The target is UDP-N-acetylmuramate-alanine ligase from Bacteroidales, possibly just one domain of it.

Target sequence: MMNIETIESVYFVGAGGIGMSALVRYFLSKGKTVAGYDRTATPLTEELIAEGAQIHYEENVDLIPQACRNKKSTLVVLTPAVPEDHAELTYFRSNGFEIQKRAQVLGTITHSSKALCVQVHTERPPLRAWLRIYCISRM

Starting nanobody, numbered sequentially: QVQLQESGGGLVEAGGSLRLSCLGSGLDVSTYWMGWFRQAPGKEREFVASIKERGGTTNYADSVKGRFTISRDNAKNTVYLQMSSLKPEDTAVYYCAGYDSYYRRVWGQGTQVTVSS

Folding the sequences together gives this model.
Amino acid sequence: MMNIETIESVYFVGAGGIGMSALVRYFLSKGKTVAGYDRTATPLTEELIAEGAQIHYEENVDLIPQACRNKKSTLVVLTPAVPEDHAELTYFRSNGFEIQKRAQVLGTITHSSKALCVQVHTERPPLRAWLRIYCISRM
Amino acid sequence: QVQLQESGGGLVEAGGSLRLSCLGSGLDVSTYWMGWFRQAPGKEREFVASIKERGGTTNYADSVKGRFTISRDNAKNTVYLQMSSLKPEDTAVYYCAGYDSYYRRVWGQGTQVTVSS
């Protein structure tokens, strides 16, 4: 299982959902390279790009940034809406990358942060999602 | 080697102004996305402002809109954050961020800004 400290890059296959945007922002705040694919440009995905994420809207393996091609340091995050035959997903599976869904990623964050839980927090308007981390010292 | 070096931090009274600078070495600040983040004591690092590669389009966190301005001087390979109407809640370490030619995140060391009430 990858630890937040060993992750250098995070790649989102499906970056644009409200819950996924909280994870994008979290990893950006941790200094990670964040990139991804989404089917459709939206105000939310454009906001994430403005915040430093590298999101493209074409299903194309060649658009995966070089920084996200090292399986030892790249965590792939998958949204349920992405088809199983998505070309970029196939690339990551075939090359042995660690792929996690949102709940697994929250578990990874909790474990690395010595936290009891991680909660997605949303604010209005503009609609924004953030992670709220409830940290209690544990031995 | 690629580096970003912040400067211009300091102590300032509420309502005052300060300009932060971020000097790029080994990268061209006009080629890549550039941005500022900040981290207050006990808080997560948060986005403050960005300027898109080449196009100059800027974006700001809601908490700083109308008070902060990001800009760059390509001749000096430097990105600026002009901060005005400073508030105690703006107290933080400010980090410059960008990307290297492999599109990996590059951070500066940070510069402390302290706003006294």

All structures and binding effects here are predicted by evaluating modelled interfaces, not measured.

Trial 1 is p.Tyr103Arg + p.Arg104Tyr, in the binder's CDR3 loop. Tyr103 packs against target Gln54 and hydrogen-bonds to it through the backbone, while Arg104 rests on target Ala67. The swaps leave the predicted hold on the target far looser than the parent sequence's. No reliable pose emerges, so contacts cannot explain the loss.

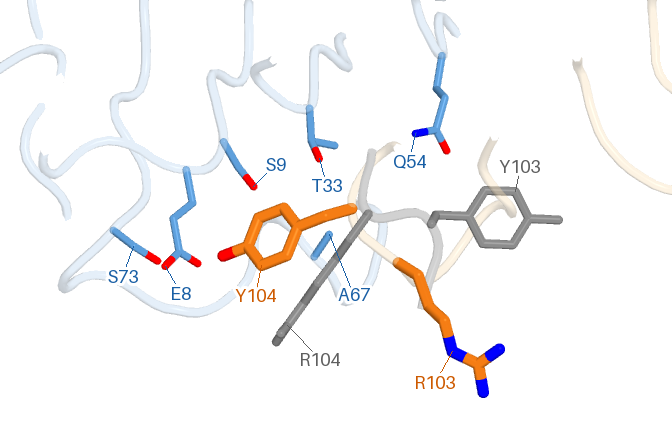
The p.Tyr103Arg + p.Arg104Tyr variant overlaid on the parent pose, with old side chains gray, new ones orange and target residues, including Gln54 and Ala67, blue. The close-ups each come from a single predicted structure, whose polar contacts are dashed; the text goes by what most predictions agree on, which may be fewer bonds.

Trial 2, p.Tyr102Asp + p.Arg104Tyr, replaces two CDR3 residues beside target Ala67, which Tyr102 only grazes and Arg104 leans on. The model suggests lower affinity than before. The binding position is uncertain, and the shift toward negative charge is only a possible cause.

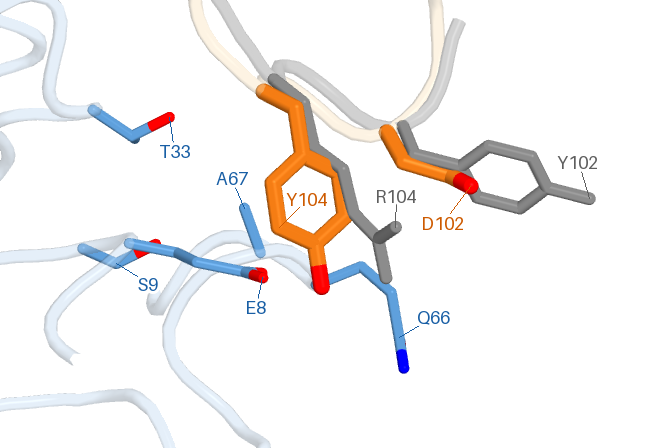
The p.Tyr102Asp + p.Arg104Tyr swaps near target Gln66 and Ala67.

Trial 3 combines p.Tyr102Asp + p.Tyr103Arg + p.Arg104Tyr, covering the stretch that meets target Gln54 and Ala67. If the binder takes on all three, its engagement will likely be greatly impaired. Again the pose is unresolved: adding Asp102 does not rescue the first trial's pair.

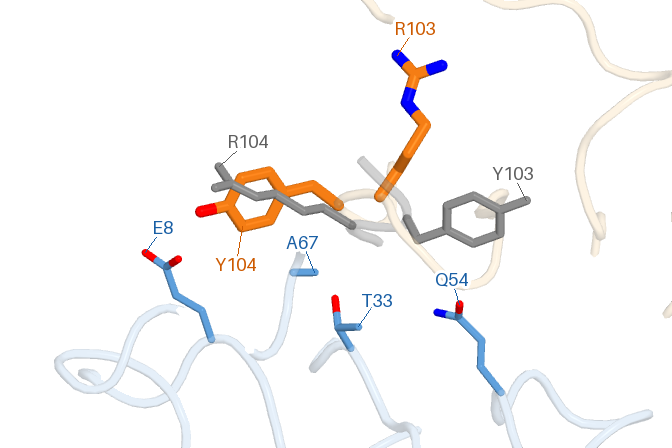
The p.Tyr103Arg and p.Arg104Tyr swaps overlaid on the parent pose near target Gln54 and Ala67.

Trial 4 is p.Asn59Ser + p.Tyr99Leu + p.Arg105Lys. Asn59 in CDR2 touches target Ala50. In CDR3, Tyr99 hydrogen-bonds to the backbone of target Gly52 and packs on Gln54, while Arg105 lies against target Lys32 and bonds through its backbone to Thr33. This mutant's predicted classification is strongly affinity-reducing. Without a dependable pose, no single swap can be blamed.

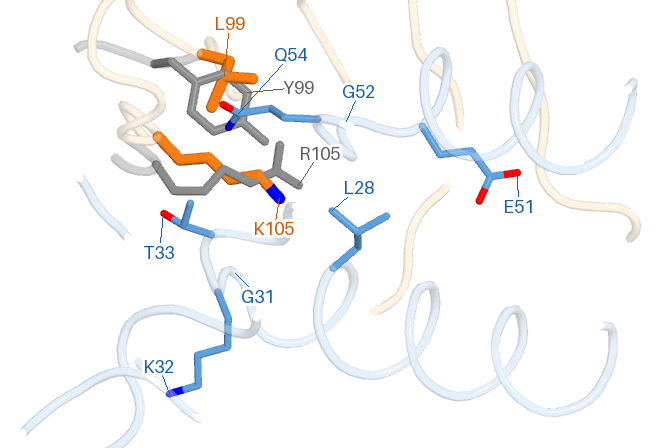
The p.Tyr99Leu and p.Arg105Lys swaps near target Lys32, Thr33, Gly52 and Gln54.

Trial 5 is p.Lys52Asn + p.Arg104Thr. Lys52 in CDR2 just brushes target Glu46 and Ile49, and Arg104 contacts target Ala67. The pair leaves the modelled grip much looser. The complex is poorly defined, but asparagine plausibly lacks the reach and charge to engage Glu46.

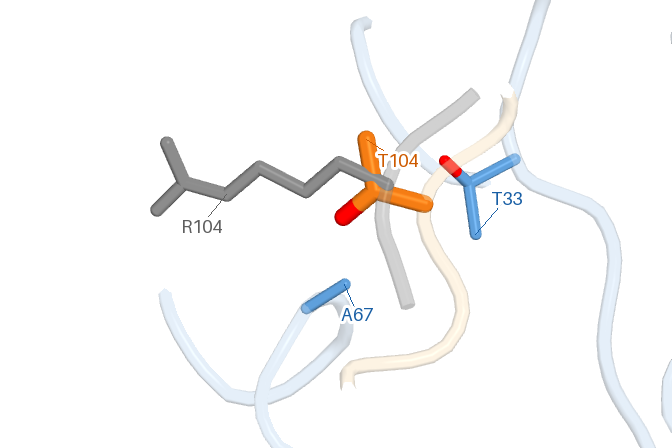
The p.Arg104Thr swap overlaid on the parent pose near target Thr33 and Ala67.

Trial 6 is p.Ser50Gly + p.Tyr99Met + p.Tyr103Ser. Ser50 in CDR2 hydrogen-bonds to the backbone of target Ala50, Tyr99 bonds to that of Gly52, and both tyrosines pack on target Gln54. The model puts affinity far below the parent's and settles on no pose. Glycine cannot supply serine's hydroxyl, and losing both rings may add to the cost.

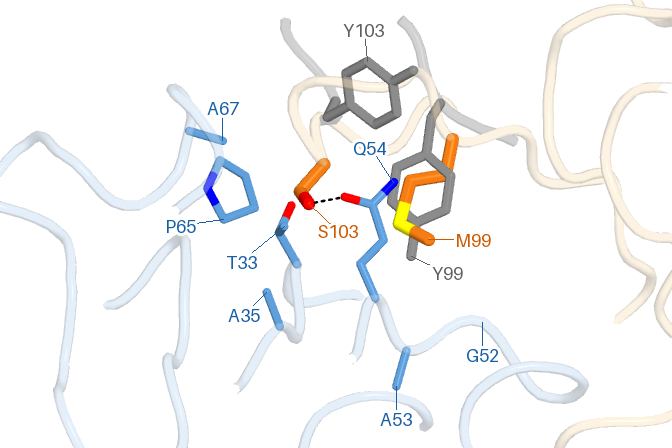
The p.Tyr99Met and p.Tyr103Ser swaps near target Gly52, Gln54 and Pro65.

Trial 7 is p.Trp33Phe + p.Tyr103Pro + p.Arg105Lys. Trp33 in CDR1 bonds to the backbone of target Ala50 and covers Glu51 and Gly52; Tyr103 and Arg105 make backbone bonds to target Gln54 and Thr33, respectively. With these swaps, engagement will likely be severely impaired. No trustworthy pose results. Phenylalanine lacks tryptophan's ring NH and proline lacks a backbone NH, so either could forfeit a hydrogen bond.

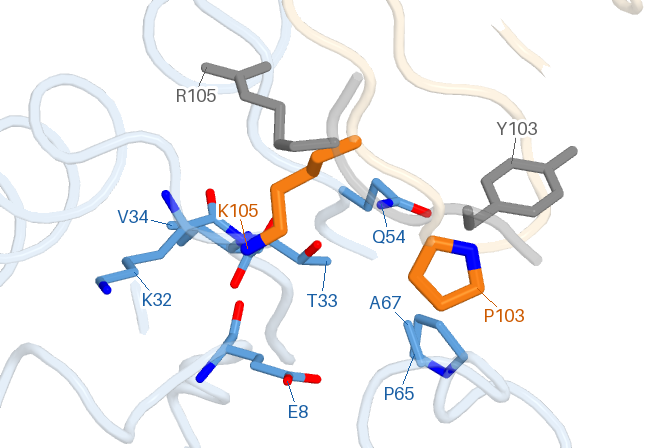
The p.Tyr103Pro and p.Arg105Lys swaps overlaid on the parent pose near target Lys32, Thr33 and Gln54.

Trial 8 is p.Lys52Arg + p.Tyr103Arg + p.Arg104Tyr. Lys52 skims target Glu46 and Ile49, Tyr103 engages target Gln54, and Arg104 sits on Ala67. The mutant is predicted to be strongly affinity-enhancing and becomes the parent sequence.

Arg52 forms a salt bridge with target Glu46 and packs on Ile49. Arg103 keeps the backbone bond and packing with target Gln54, adds a side-chain hydrogen bond to it, and reaches Pro65. Tyr104 stays on Ala67, although binder Arg105 loses its packing on target Lys32. Only p.Lys52Arg separates this variant from trial 1, so it makes the difference in this background. Arginine's longer reach and broad charged tip probably anchor CDR2 where lysine could not.

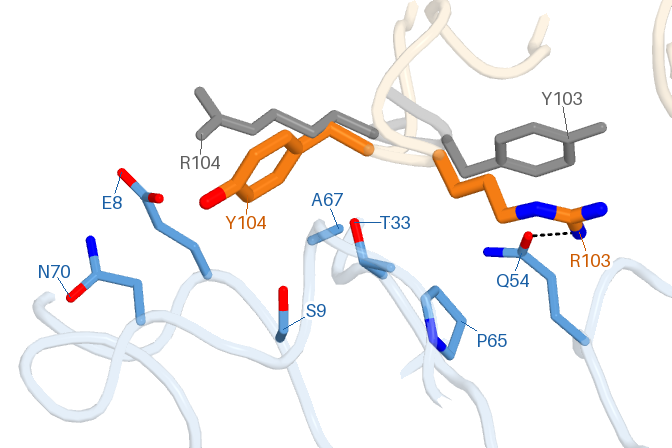
The p.Tyr103Arg and p.Arg104Tyr swaps near target Gln54, Pro65 and Ala67.

Trial 9 is p.Tyr99Phe + p.Arg103Gln. Tyr99 bonds to the backbone of target Gly52 and shares Gln54 with Arg103, which also touches target Pro65. The swaps leave the predicted hold far looser than the new parent's. The pose is unclear; shortening and neutralizing residue 103 may matter, but cannot be separated from removing the tyrosine hydroxyl.

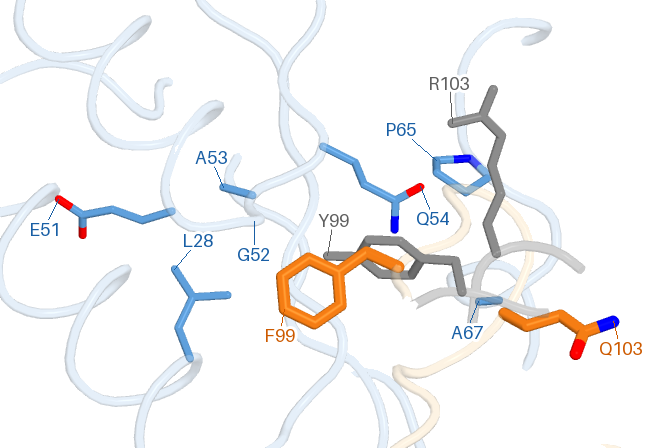
The p.Tyr99Phe + p.Arg103Gln variant overlaid on the parent pose near target Gly52, Gln54 and Pro65.

Trial 10 is p.Trp33Arg + p.Arg52Lys + p.Tyr99Arg. Trp33 spans target Ala50 to Gly52, Arg52 pairs with target Glu46, and Tyr99 meets Gly52 and Gln54. The model suggests much lower affinity and offers no firm pose. The drop is consistent with losing the Arg52 anchor, though replacing flat rings with flexible, charged chains could also hurt.

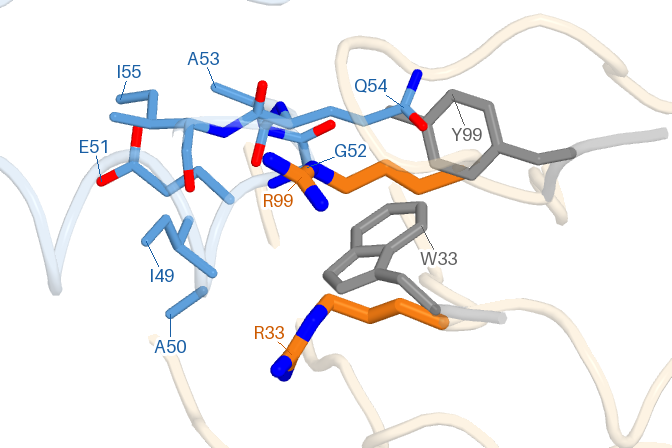
The p.Trp33Arg and p.Tyr99Arg swaps overlaid on the parent pose near target Ala50, Glu51, Gly52 and Gln54.

Trial 11 is p.Ser50Asp + p.Tyr99Thr. The old side chains hydrogen-bond to the target backbone at Ala50 and Gly52, respectively. If the binder adopts both swaps, engagement will likely be badly impaired. The model cannot place it with confidence. Aspartate is a plausible culprit, since it cannot donate a hydrogen bond as serine does and brings negative charge toward a stretch containing target Glu51.

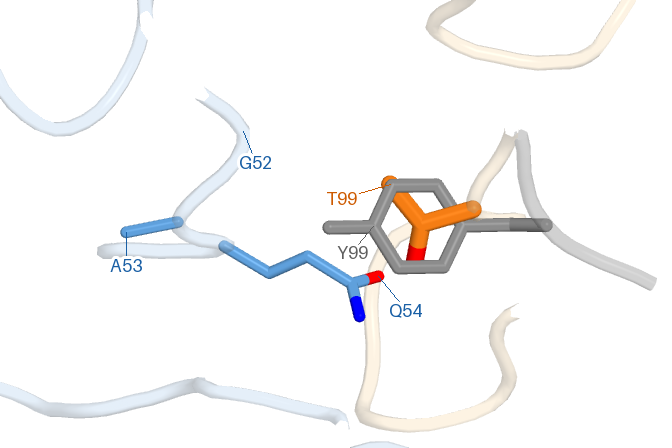
The p.Tyr99Thr swap overlaid on the parent pose near target Gly52, Ala53 and Gln54.

Trial 12 is p.Tyr32Asn + p.Tyr104Leu. Tyr32 in CDR1 has no stable contact with the target, and Tyr104 packs on target Ala67. The predicted classification is affinity-enhancing, and this mutant becomes the parent sequence. Asn32 also makes no lasting contact, while Leu104 keeps the Ala67 packing. Leucine suits a small nonpolar surface, but these unchanged contacts do not explain the gain.

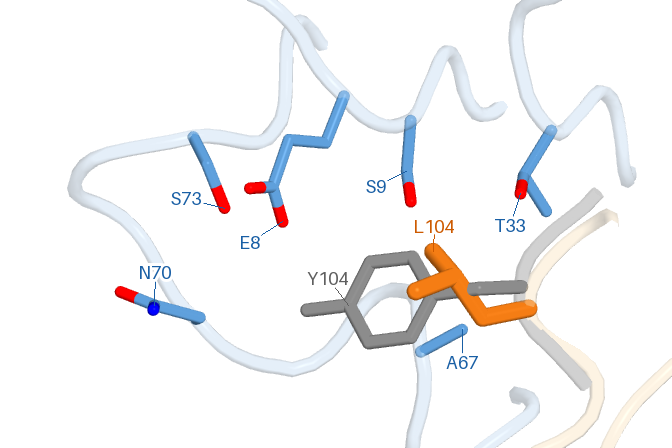
The p.Tyr104Leu swap near target Thr33, Ala67 and Asn70.

Trial 13 is p.Tyr102Asp + p.Leu104Tyr. In this parent, Tyr102 packs on target Gln66 and forms a backbone-to-backbone hydrogen bond with Ala67, which Leu104 also touches. The swaps leave the predicted hold tighter, and both are carried forward. Asp102 and Tyr104 retain those same contacts, so the reason is not apparent. The same two residues fared worse in trial 2, which suggests that their value depends on the rest of the binder, perhaps on Arg52.

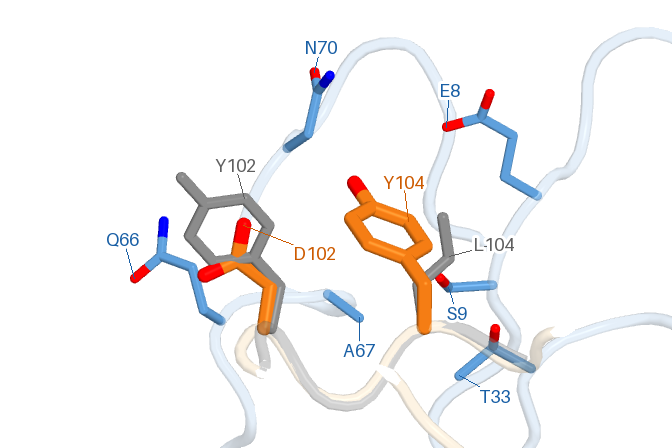
The p.Tyr102Asp + p.Leu104Tyr swaps near target Gln66 and Ala67.

Trial 14 is p.Asp28Thr + p.Tyr99Thr. Asp28 in CDR1 makes no persistent target contact; Tyr99 bonds to target Gly52 and packs on Gln54. The model suggests affinity stays about where it was, and the parent sequence is kept. Thr28 remains out of steady contact, while Thr99 loses the hydrogen bond and only grazes Gln54. Tyr99 thus seems dispensable here. That strengthens the suspicion of Asp50 in trial 11, although the parents differ.

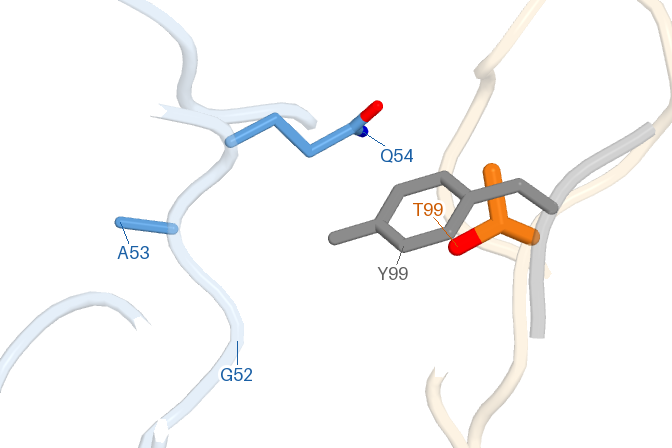
The p.Tyr99Thr swap near target Gly52, Ala53 and Gln54.

Trial 15 is p.Arg103Tyr + p.Tyr104Asn. Arg103 hydrogen-bonds to target Gln54 and packs on it and Pro65, while Tyr104 covers target Ala67. With this pair, engagement will likely be sharply impaired, so the parent stays. No convincing pose remains. Losing arginine's side-chain bond, or putting a small polar residue against alanine, could each contribute.

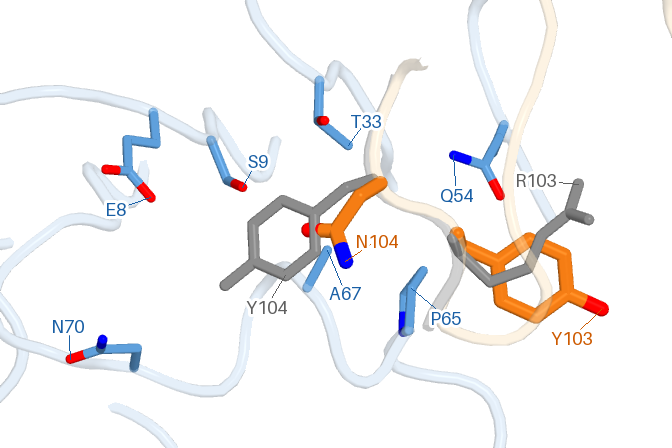
The p.Arg103Tyr + p.Tyr104Asn swaps near target Gln54, Pro65 and Ala67.

The best design overall comes from trial 13 and carries p.Tyr32Asn + p.Lys52Arg + p.Tyr102Asp + p.Tyr103Arg + p.Arg104Tyr. It is predicted to bind far better than the starting nanobody, with a confidently modelled interface.

Final sequence: QVQLQESGGGLVEAGGSLRLSCLGSGLDVSTNWMGWFRQAPGKEREFVASIRERGGTTNYADSVKGRFTISRDNAKNTVYLQMSSLKPEDTAVYYCAGYDSDRYRVWGQGTQVTVSS

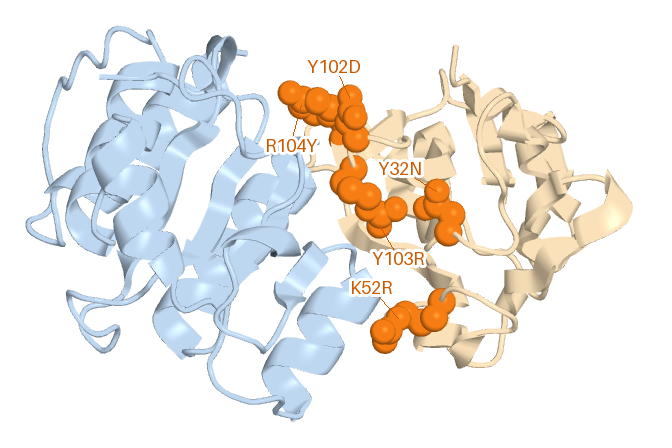
The whole final complex, with the target pale blue, the binder pale orange and side chains that differ from the start as orange spheres.

For this target, the predictions most clearly favor arginine at binder position 52, pairing with target Glu46 and lying against Ile49. Nearby, they favor retaining a large aromatic hydrogen-bond donor at 33 and a small hydroxyl at 50, both addressing the target backbone around Ala50, with binder Phe47 and Asn59 packing alongside.

In CDR3, the favored arrangement has Arg103 on target Gln54 and Pro65, tyrosine or leucine at 104 over target Ala67, and Arg105 bonding to target Thr33 and Gly52. Position 102 bonds through its backbone and accepts aspartate in the improved background, while 99 can tolerate threonine. From the framework, binder Glu44 forms a salt bridge with target Lys30, and Trp107 meets target Gly31.

The predictions argue against lysine or asparagine at 52, and against installing the Arg103 and Tyr104 pair without Arg52. They also discourage replacing Trp33, Ser50, Arg103 or Arg105, or placing a small polar residue at 104, though those warnings come only from combined swaps.